Fitting an antibody to a helical face of a MerR family regulator

A protein surface that mixes leucines with acidic and basic side chains poses an awkward problem. A binder has to cover the greasy patches while leaving each nearby charge either a partner or access to water. The target here, a MerR family transcriptional regulator from Commensalibacter, presented such a surface, mostly on helices.

Target sequence: MMTFEMFCLNLPEVTSAEIKIWIENQWLRPQEKDGNYLFQEIDEARVHLIIELRDDLGITEDAMSVVLNLLDQLYTTRRQMKYLCEVIATDHYPDTQQKLRHMMTQQVIVDL

Starting antibody Fv: VH: QVQLQESGPGLVKPSETLSLTCTVSGFSHDYYRIHWVRQAPGKGLEWLGVIDFVDITYYNTPFTSRLTISVDTSKNQFSLKLSSVTAADTAVYYCARDSYSPLEHWGQGTLVTVSS VL: EIVLTQSPDFQSVTPKEKVTITCRASQSVKKKLHWYQQKPDQSPKLLIKHASQSVSGIPSRFSGSGSGTDFTLTINSLEAEDAATYYCQQSTFYLSTFGQGTKLEIK

Backbone model:
């Protein structure tokens, strides 16, 4: 857990003003305790993800909220599907389990 | 503390599929990528590919037809499959992790020998 | 593909001397260039990140510099334990490449 000042010192690629804007935009969502932000490793990773999207992939500020939201939804959806496959496996429906796992692992979205 | 451990058979016959597993533990969040890197005996590091937190993969160009990287997140296991192997695929295989930063965490590597 | 070319390929060096290793990228990687040390029979170990940023637990004698296409790793006072092979790595656009490596031996 890091304070705002220590977090910004560890991330020379961004300014403290940028971090405040990203929190306001809900692109970065640190914990709040007693009116202060506390930062963890996940927040540092999120900062670098945003930097990569902006600097390497050219995602504009106008599009950043949409892109981050889509990535978060995709992650959540894939984890929910994996959880469903696990639940079905424990219910002893092996033919359905195999077909479902095959569909999830063979899915290539590029053609759609 | 983040730990990575490669496992798989040490010997693979030519033309068969090399199959390895990387088990990852000790992570505090899900925003990470798993890379596969190999090193032929006496040679340098060769980047093979990566899988990200939404399961999108990118492969080094020479390997796009033979390489598959996948994940079973419920077991924190990542798989590498390299088809149609030859003696040129003999190497130590590493998995390594980044959190959208450089590769700070490496497995200890596993030697795979392709021999008849 | 971005090609990284290191120089020299091999260097025999005396303890306590300053050692400089260079890495040249075929196109700009900005500051997304990282340095690794690999000792025999060991996994690579991160030394320097983002061209010049320190890594926790790495001796201060290791430093990096550069931006764009030309990068340098410096070992300011070489120690015997620094005998290893050193690699640069770029991490642009999800596609990574390594330099061919620089082997340092101690005389």
């Amino acid at each position: 857990m890091m304070t705002f000042e220590m977090f910004c010192l560890n991330l020379p690629e961004v300014t403290s003003a940028e971090i405040k804007i990203w929190i306001e935009n809900q692109w970065l969502r640190p914990q709040e305790k007693d009116g202060n932000y506390l930062f963890q490793e996940i927040d540092e990773a999120r900062v670098h993800l945003i930097i990569e999207l902006r600097d390497d992939l050219g995602i504009t500020e106008d599009a950043m909220s949409v892109v981050l939201n889509l990535l978060d939804q995709l992650y959540t959806t894939r984890r929910q599907m994996k959880y469903l496959c696990e639940v079905i496996a424990t219910d002893h429906y092996p033919d359905t389990q195999q077909k479902l796992r095959h569909m999830m692992t063979q899915q290539v979205i590029v053609d759609l | 503390q983040v730990q990575l451990q490669e496992s798989g058979p040490g010997l693979v016959k030519p033309s068969e599929t090399l199959s390895l597993t990387c088990t990852v533990s000790g992570f505090s969040h899900d925003y990470y990528r798993i890379h596969w890197v190999r090193q032929a005996p006496g040679k340098g590091l060769e980047w093979l590919g990566v899988i990200d937190f939404v399961d999108i993969t990118y492969y080094n160009t020479p390997f796009t037809s033979r390489l598959t990287i996948s994940v079973d997140t419920s077991k924190n296991q990542f798989s590498l499959k390299l088809s149609s192997v030859t003696a040129a695929d003999t190497a130590v295989y590493y998995c390594a992790r980044d959190s959208y930063s450089p590769l700070e965490h490496w497995g200890q590597g596993t030697l795979v020998t392709v021999s008849s | 593909e971005i090609v990284l070319t290191q120089s020299p390929d091999f260097q025999s060096v005396t303890p306590k001397e300053k050692v400089t290793i260079t890495c040249r990228a075929s196109q700009s990687v900005k500051k997304k260039l990282h340095w690794y040390q690999q000792k025999p029979d060991q996994s690579p170990k991160l030394l320097i990140k983002h061209a010049s940023q320190s890594v926790s637990g790495i001796p201060s004698r290791f430093s990096g510099s550069g931006s764009g296409t030309d990068f340098t790793l410096t070992i300011n006072s070489l120690e015997a334990e620094d005998a290893a092979t050193y690699y640069c790595q770029q991490s642009t656009f999800y596609l990574s490449t390594f330099g061919q490596g620089t082997k340092l031996e101690i005389k």

The structures and binding effects below are plausible, but all were predicted rather than measured. Antibody residues are marked HC (heavy chain) or LC (light chain), unmarked residues are the target's, and numbering is sequential along each chain. Each mutant was compared with its parent, the best design up to that point.

HC Y31N caused a large decrease in predicted affinity. HC Tyr31 had rested against Ile42 and Arg46 and hydrogen-bonded to the arginine. The mutant could not be placed reliably on the target, but asparagine probably lacked the ring's reach and surface.

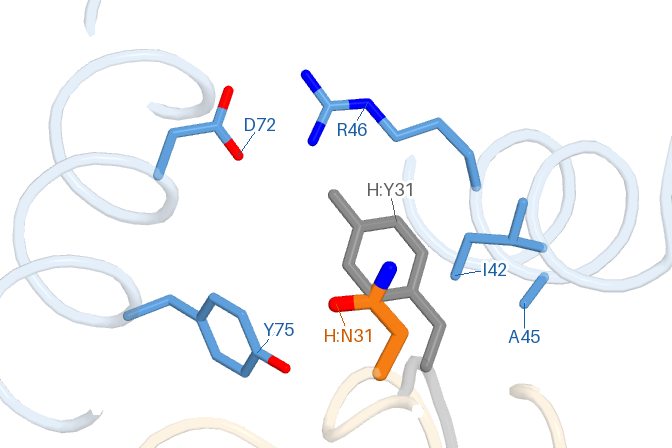
HC Y31N near target Ile42 and Arg46, with the old side chain gray, the new one orange and target residues blue. Only one of the repeated predictions is pictured each time, with dashes for its possible hydrogen bonds; the discussion ignores those that don't recur across predictions.

Predicted affinity also decreased sharply with HC Y31R/F53P and LC K30L. Besides HC Tyr31, this removed HC Phe53, which had covered Leu49 and Tyr75, and LC Lys30, which had hydrogen-bonded to the backbone of target Asp55. No dependable pose emerged, and the effects could not be separated.

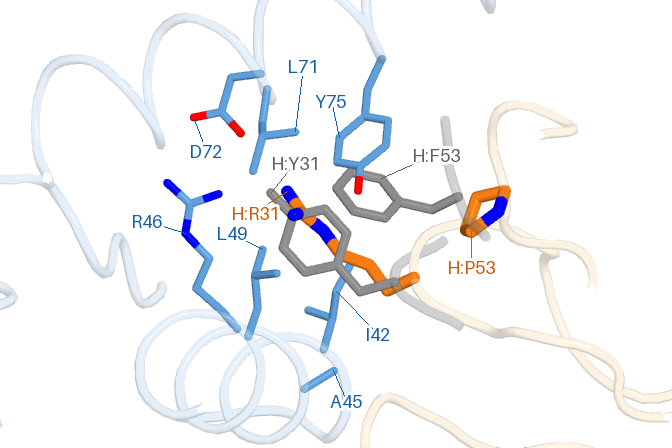
HC Y31R/F53P with target Ile42, Arg46, Leu49 and Tyr75.

HC S28Y/D30Y/F53M decreased predicted affinity. In the parent, HC Ser28 hydrogen-bonded to Glu41 and HC Asp30 to Tyr75. Bulky rings may have disturbed those bonds, or flexible methionine may have replaced phenylalanine poorly, but the mutant's placement was uncertain.

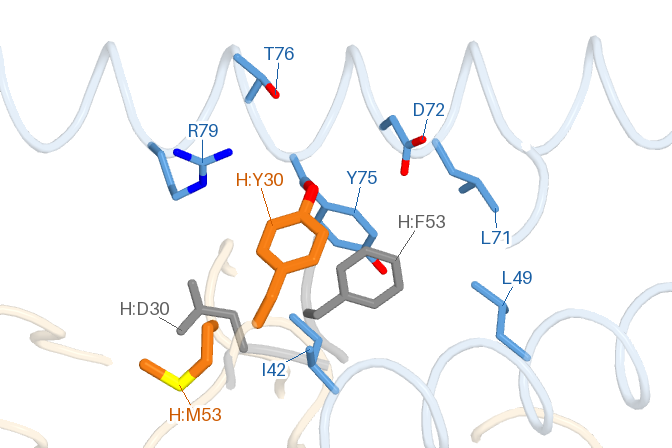
HC D30Y/F53M beside target Leu49, Tyr75 and Arg79.

Combining HC R33K/Y100L with LC Y94F brought a steep decrease in predicted affinity. HC Arg33 had formed a salt bridge with Glu52, HC Tyr100 had lain against His48 and Leu49, and LC Tyr94 had only grazed Glu52. Lysine kept the charge and leucine offered a nonpolar surface, so shape may have mattered, though there was no trustworthy pose to check.

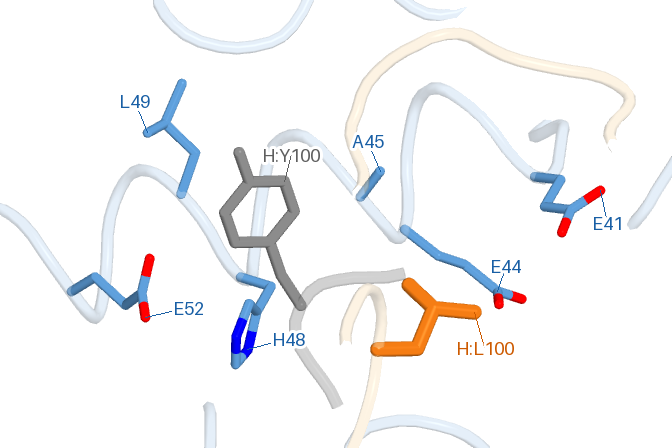
HC Y100L near target His48, Leu49 and Glu52.

With HC D30W/Y31D and LC F93Y, predicted affinity decreased greatly. The substitutions put a large ring at a position facing Tyr75, traded HC Tyr31 for a short acid, and added a hydroxyl to the ring beside Asp56. The new contacts were unresolved, although losing HC Tyr31 had already proved costly alone.

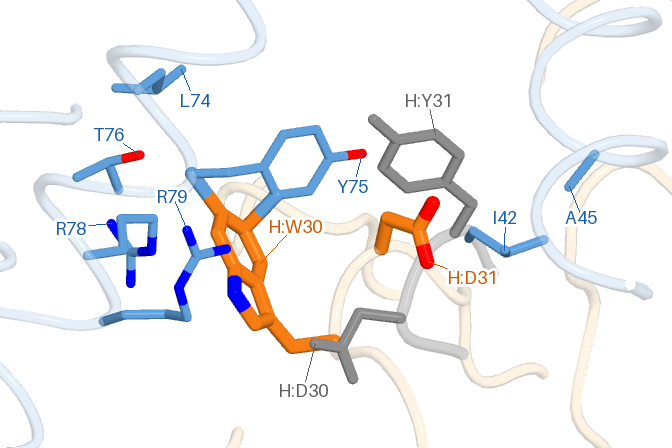
HC D30W/Y31D with target Ile42, Tyr75 and Arg79.

HC D30K/F53I with LC Y94F likewise gave a large decrease in predicted affinity. Both heavy-chain positions had touched Tyr75. A lysine there might have been repelled by nearby Arg79, and isoleucine lacked a flat face for packing, but the modelled complex was too uncertain to confirm either idea.

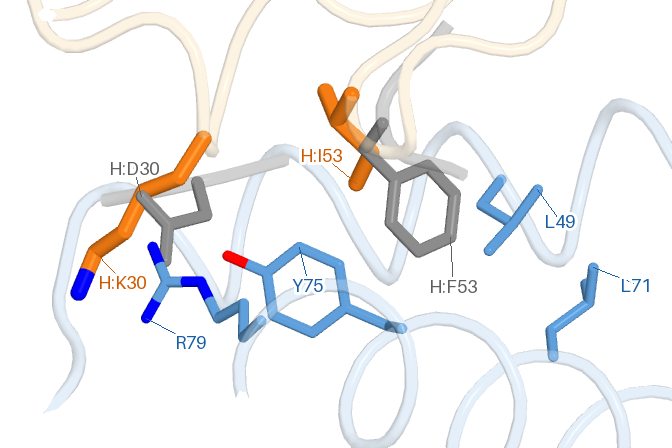
HC D30K/F53I near target Leu49, Tyr75 and Arg79.

HC V54I/S99D with LC T92S gave a large increase in predicted affinity and became the parent. HC Val54 had touched Leu74 and Tyr75, whereas the longer isoleucine lay against Leu71 and Leu74, a natural match for an aliphatic side chain. The other two positions stayed at the margins, HC Asp99 by Ala45 and His48 and LC Ser92 by Asp56. Elsewhere, HC Asp30 gained a salt bridge to Arg79 and HC Tyr31 shifted its packing from Arg46 to Leu49. Better nonpolar contact was a plausible cause, but no substitution could be credited alone.

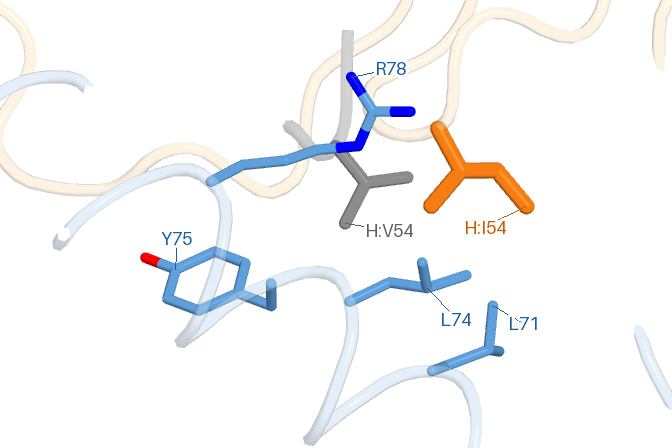
HC V54I with target Leu71, Leu74 and Tyr75.

LC S92D increased predicted affinity and was carried forward too. Where serine had hardly met Asp56, aspartate brought a second negative charge close to it, and HC Tyr100 lost a contact with Glu52. Like charges normally repel, so the contacts did not explain the gain.

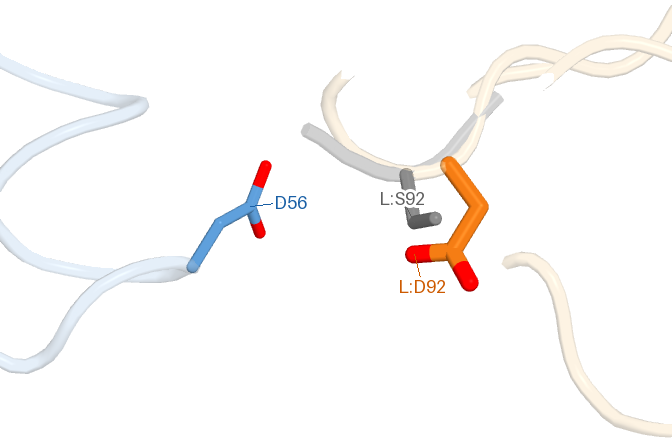
LC S92D beside target Asp56.

On this new parent, HC S28D led to a decrease in predicted affinity. Serine's hydrogen bond to Glu41 gave way to two neighbouring carboxylates. Unlike the previous substitution, this one sacrificed a hydrogen bond, which may explain why the added acid fared differently.

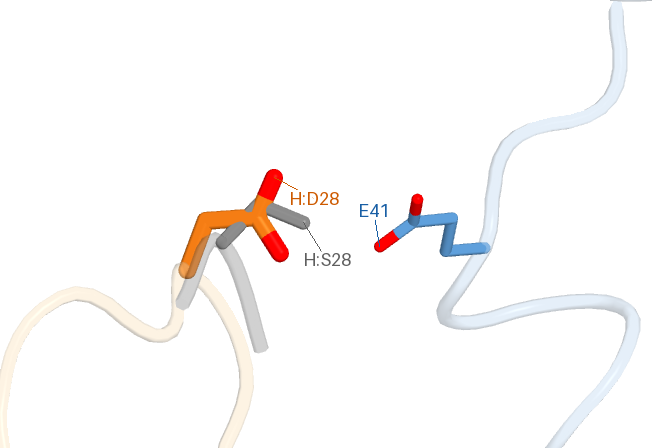
HC S28D beside target Glu41.

Predicted affinity decreased steeply for HC D30Y/Y100I with LC F93L. In the parent, HC Asp30 now paired with both Arg79 and Lys82. Tyrosine gave up those salt bridges, instead touching Ile42 and Tyr75 and hydrogen-bonding to Asp72. HC Ile100 still met His48 and Leu49, while LC Leu93 kept phenylalanine's contact with Leu57 but lost Asp56. The missing charge pairs probably contributed, though either lost ring could have too.

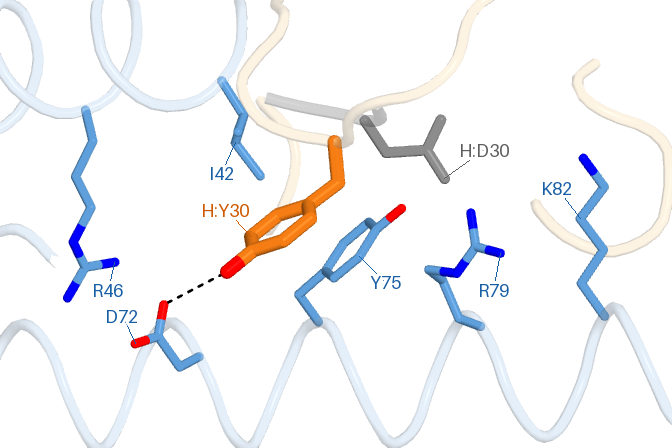
HC D30Y among target Asp72, Tyr75, Arg79 and Lys82.

HC Y58F/D99R with LC K32R produced a large decrease in predicted affinity. HC Arg99 reached Glu41 to form a salt bridge, but the antibody shifted, and HC Ser28 and HC His29 lost their hold on that same glutamate. HC position 58 had no stable contact before or after, and LC position 32 stayed paired with Asp56. The new salt bridge may have come at the expense of a better arrangement.

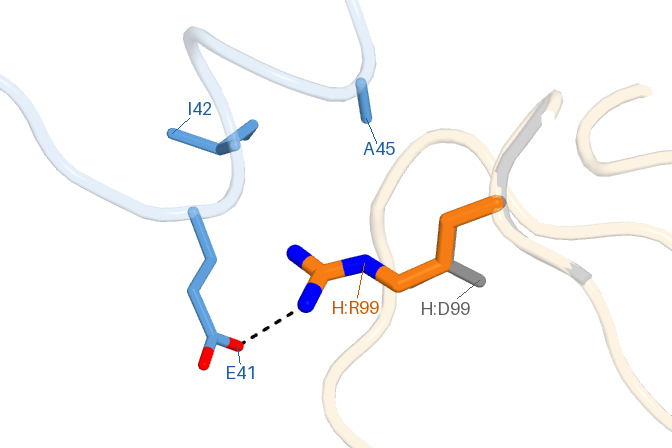
HC D99R near target Glu41, Ile42 and Ala45.

LC K32R alone left predicted affinity essentially unchanged, and the parent was retained. Either positive side chain could pair with Asp56. This pointed to the heavy-chain substitutions as the likelier source of the preceding loss.

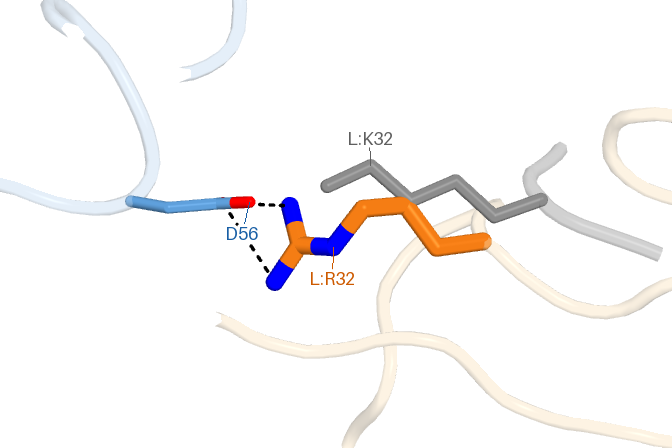
LC K32R beside target Asp56.

When HC I54V/D99S was combined with LC Y94F, predicted affinity decreased sharply. In a shifted pose, HC Val54 still reached Leu71 and Leu74, HC Ser99 remained peripheral, and LC Phe94 found Leu57. However, HC Asp30 lost Lys82 and HC Tyr31 lost Leu49. The result was consistent with the earlier heavy-chain pair being useful, though the light-chain change clouded the comparison.

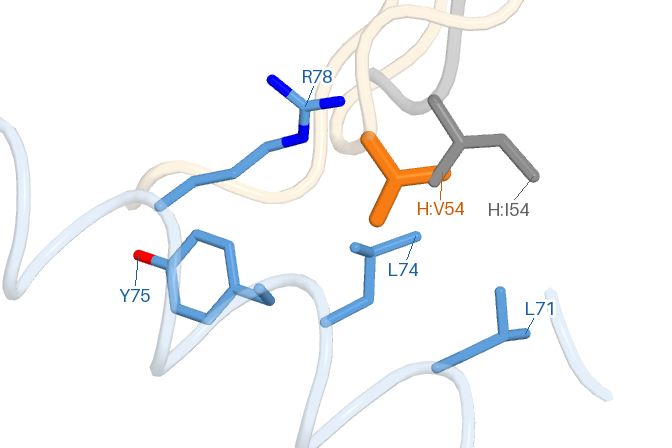
HC I54V with target Leu71, Leu74, Tyr75 and Arg78.

HC Y31F/F53L with LC Y94R greatly decreased predicted affinity. HC Phe31 preserved the packing against Ile42, Ala45, Leu49 and Tyr75, but without a hydroxyl it lost the hydrogen bonds to Arg46 and Asp72. HC Leu53 only skimmed Tyr75 and Arg78, which phenylalanine had engaged. LC Arg94 gained contacts with Asp56 and Leu57, apparently without making up the difference.

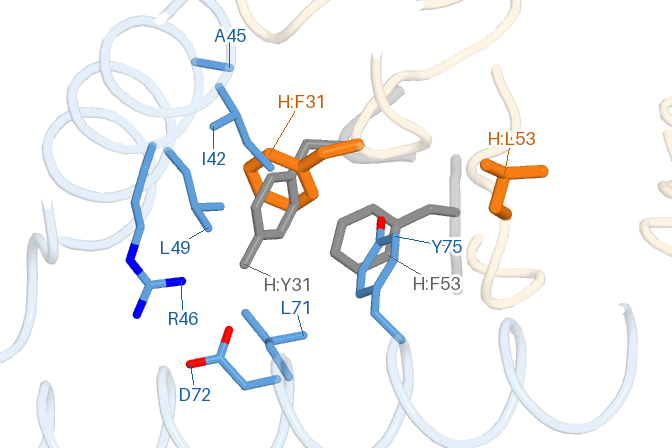
HC Y31F/F53L among target Arg46, Asp72 and Tyr75.

LC F93G resulted in a large decrease in predicted affinity. The ring had covered Asp56 and Leu57, whereas glycine scarcely reached Asp56. Heavy-chain contacts with Leu71 and Cys85 also disappeared, suggesting that this light-chain ring helped seat the whole antibody.

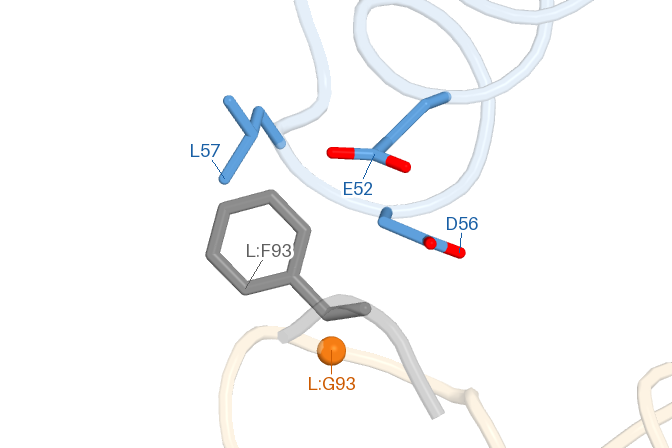
LC F93G near target Asp56 and Leu57.

With HC Y100I alone, predicted affinity decreased steeply. Isoleucine kept the contacts with His48 and Leu49 and even added Glu52, so the local contacts offered little explanation. Farther away, HC Asp30 lost Lys82 and HC Tyr31 lost Leu49. A branched side chain may have supported the surrounding interface less well than the flat ring.

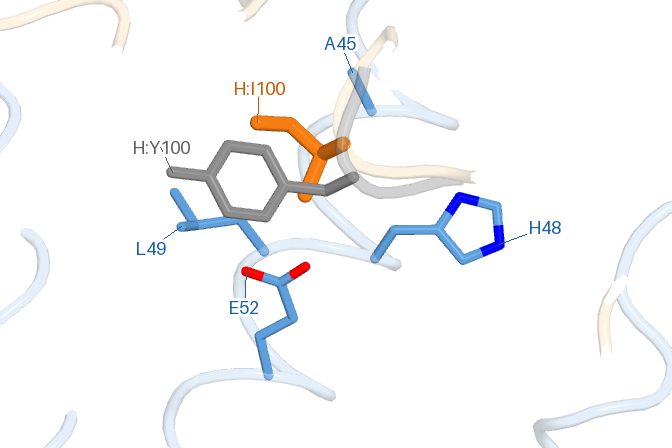
HC Y100I with target His48, Leu49 and Glu52.

The best design overall carried HC V54I/S99D and LC T92D. It had a confidently modelled interface and a large increase in predicted affinity over the start.

Its sequence: VH: QVQLQESGPGLVKPSETLSLTCTVSGFSHDYYRIHWVRQAPGKGLEWLGVIDFIDITYYNTPFTSRLTISVDTSKNQFSLKLSSVTAADTAVYYCARDDYSPLEHWGQGTLVTVSS VL: EIVLTQSPDFQSVTPKEKVTITCRASQSVKKKLHWYQQKPDQSPKLLIKHASQSVSGIPSRFSGSGSGTDFTLTINSLEAEDAATYYCQQSDFYLSTFGQGTKLEIK

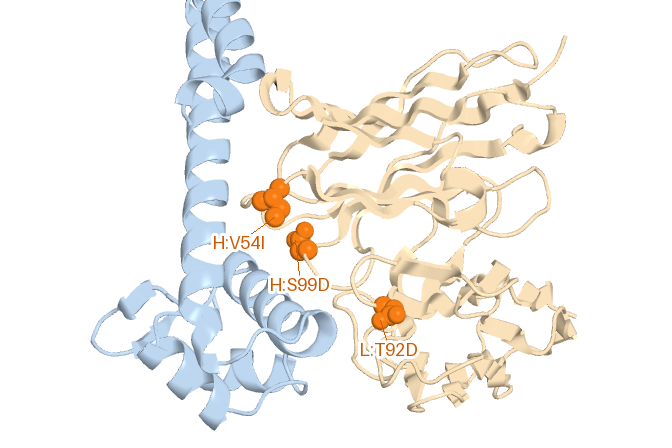
The final complex, with the target pale blue, the antibody pale orange and side chains that differ from the start as orange spheres.

For this target, the predictions favored aromatic rings on the nonpolar patches, with complementary charges around them. The clearest evidence was for HC Tyr31 between Ile42 and Tyr75, HC Tyr100 over His48 and Leu49, and LC Phe93 over Asp56 and Leu57, since replacing each alone was very costly. Support for HC Phe53 on Tyr75 and aliphatic HC Ile54 on Leu71 and Leu74 came only from combined substitutions.

Among the polar contacts, the favored design offered a small hydrogen-bond donor, HC Ser28, to Glu41 and an acid, HC Asp30, to Arg79 and Lys82. It paired HC Arg33 with Glu52 and accepted either lysine or arginine at LC position 32 opposite Asp56. It also carried aspartates at HC position 99 and LC position 92, whose roles the contacts left unclear. The predictions argued against shrinking the key rings, replacing the donor to Glu41 with an acid, or gaining one contact while unseating others.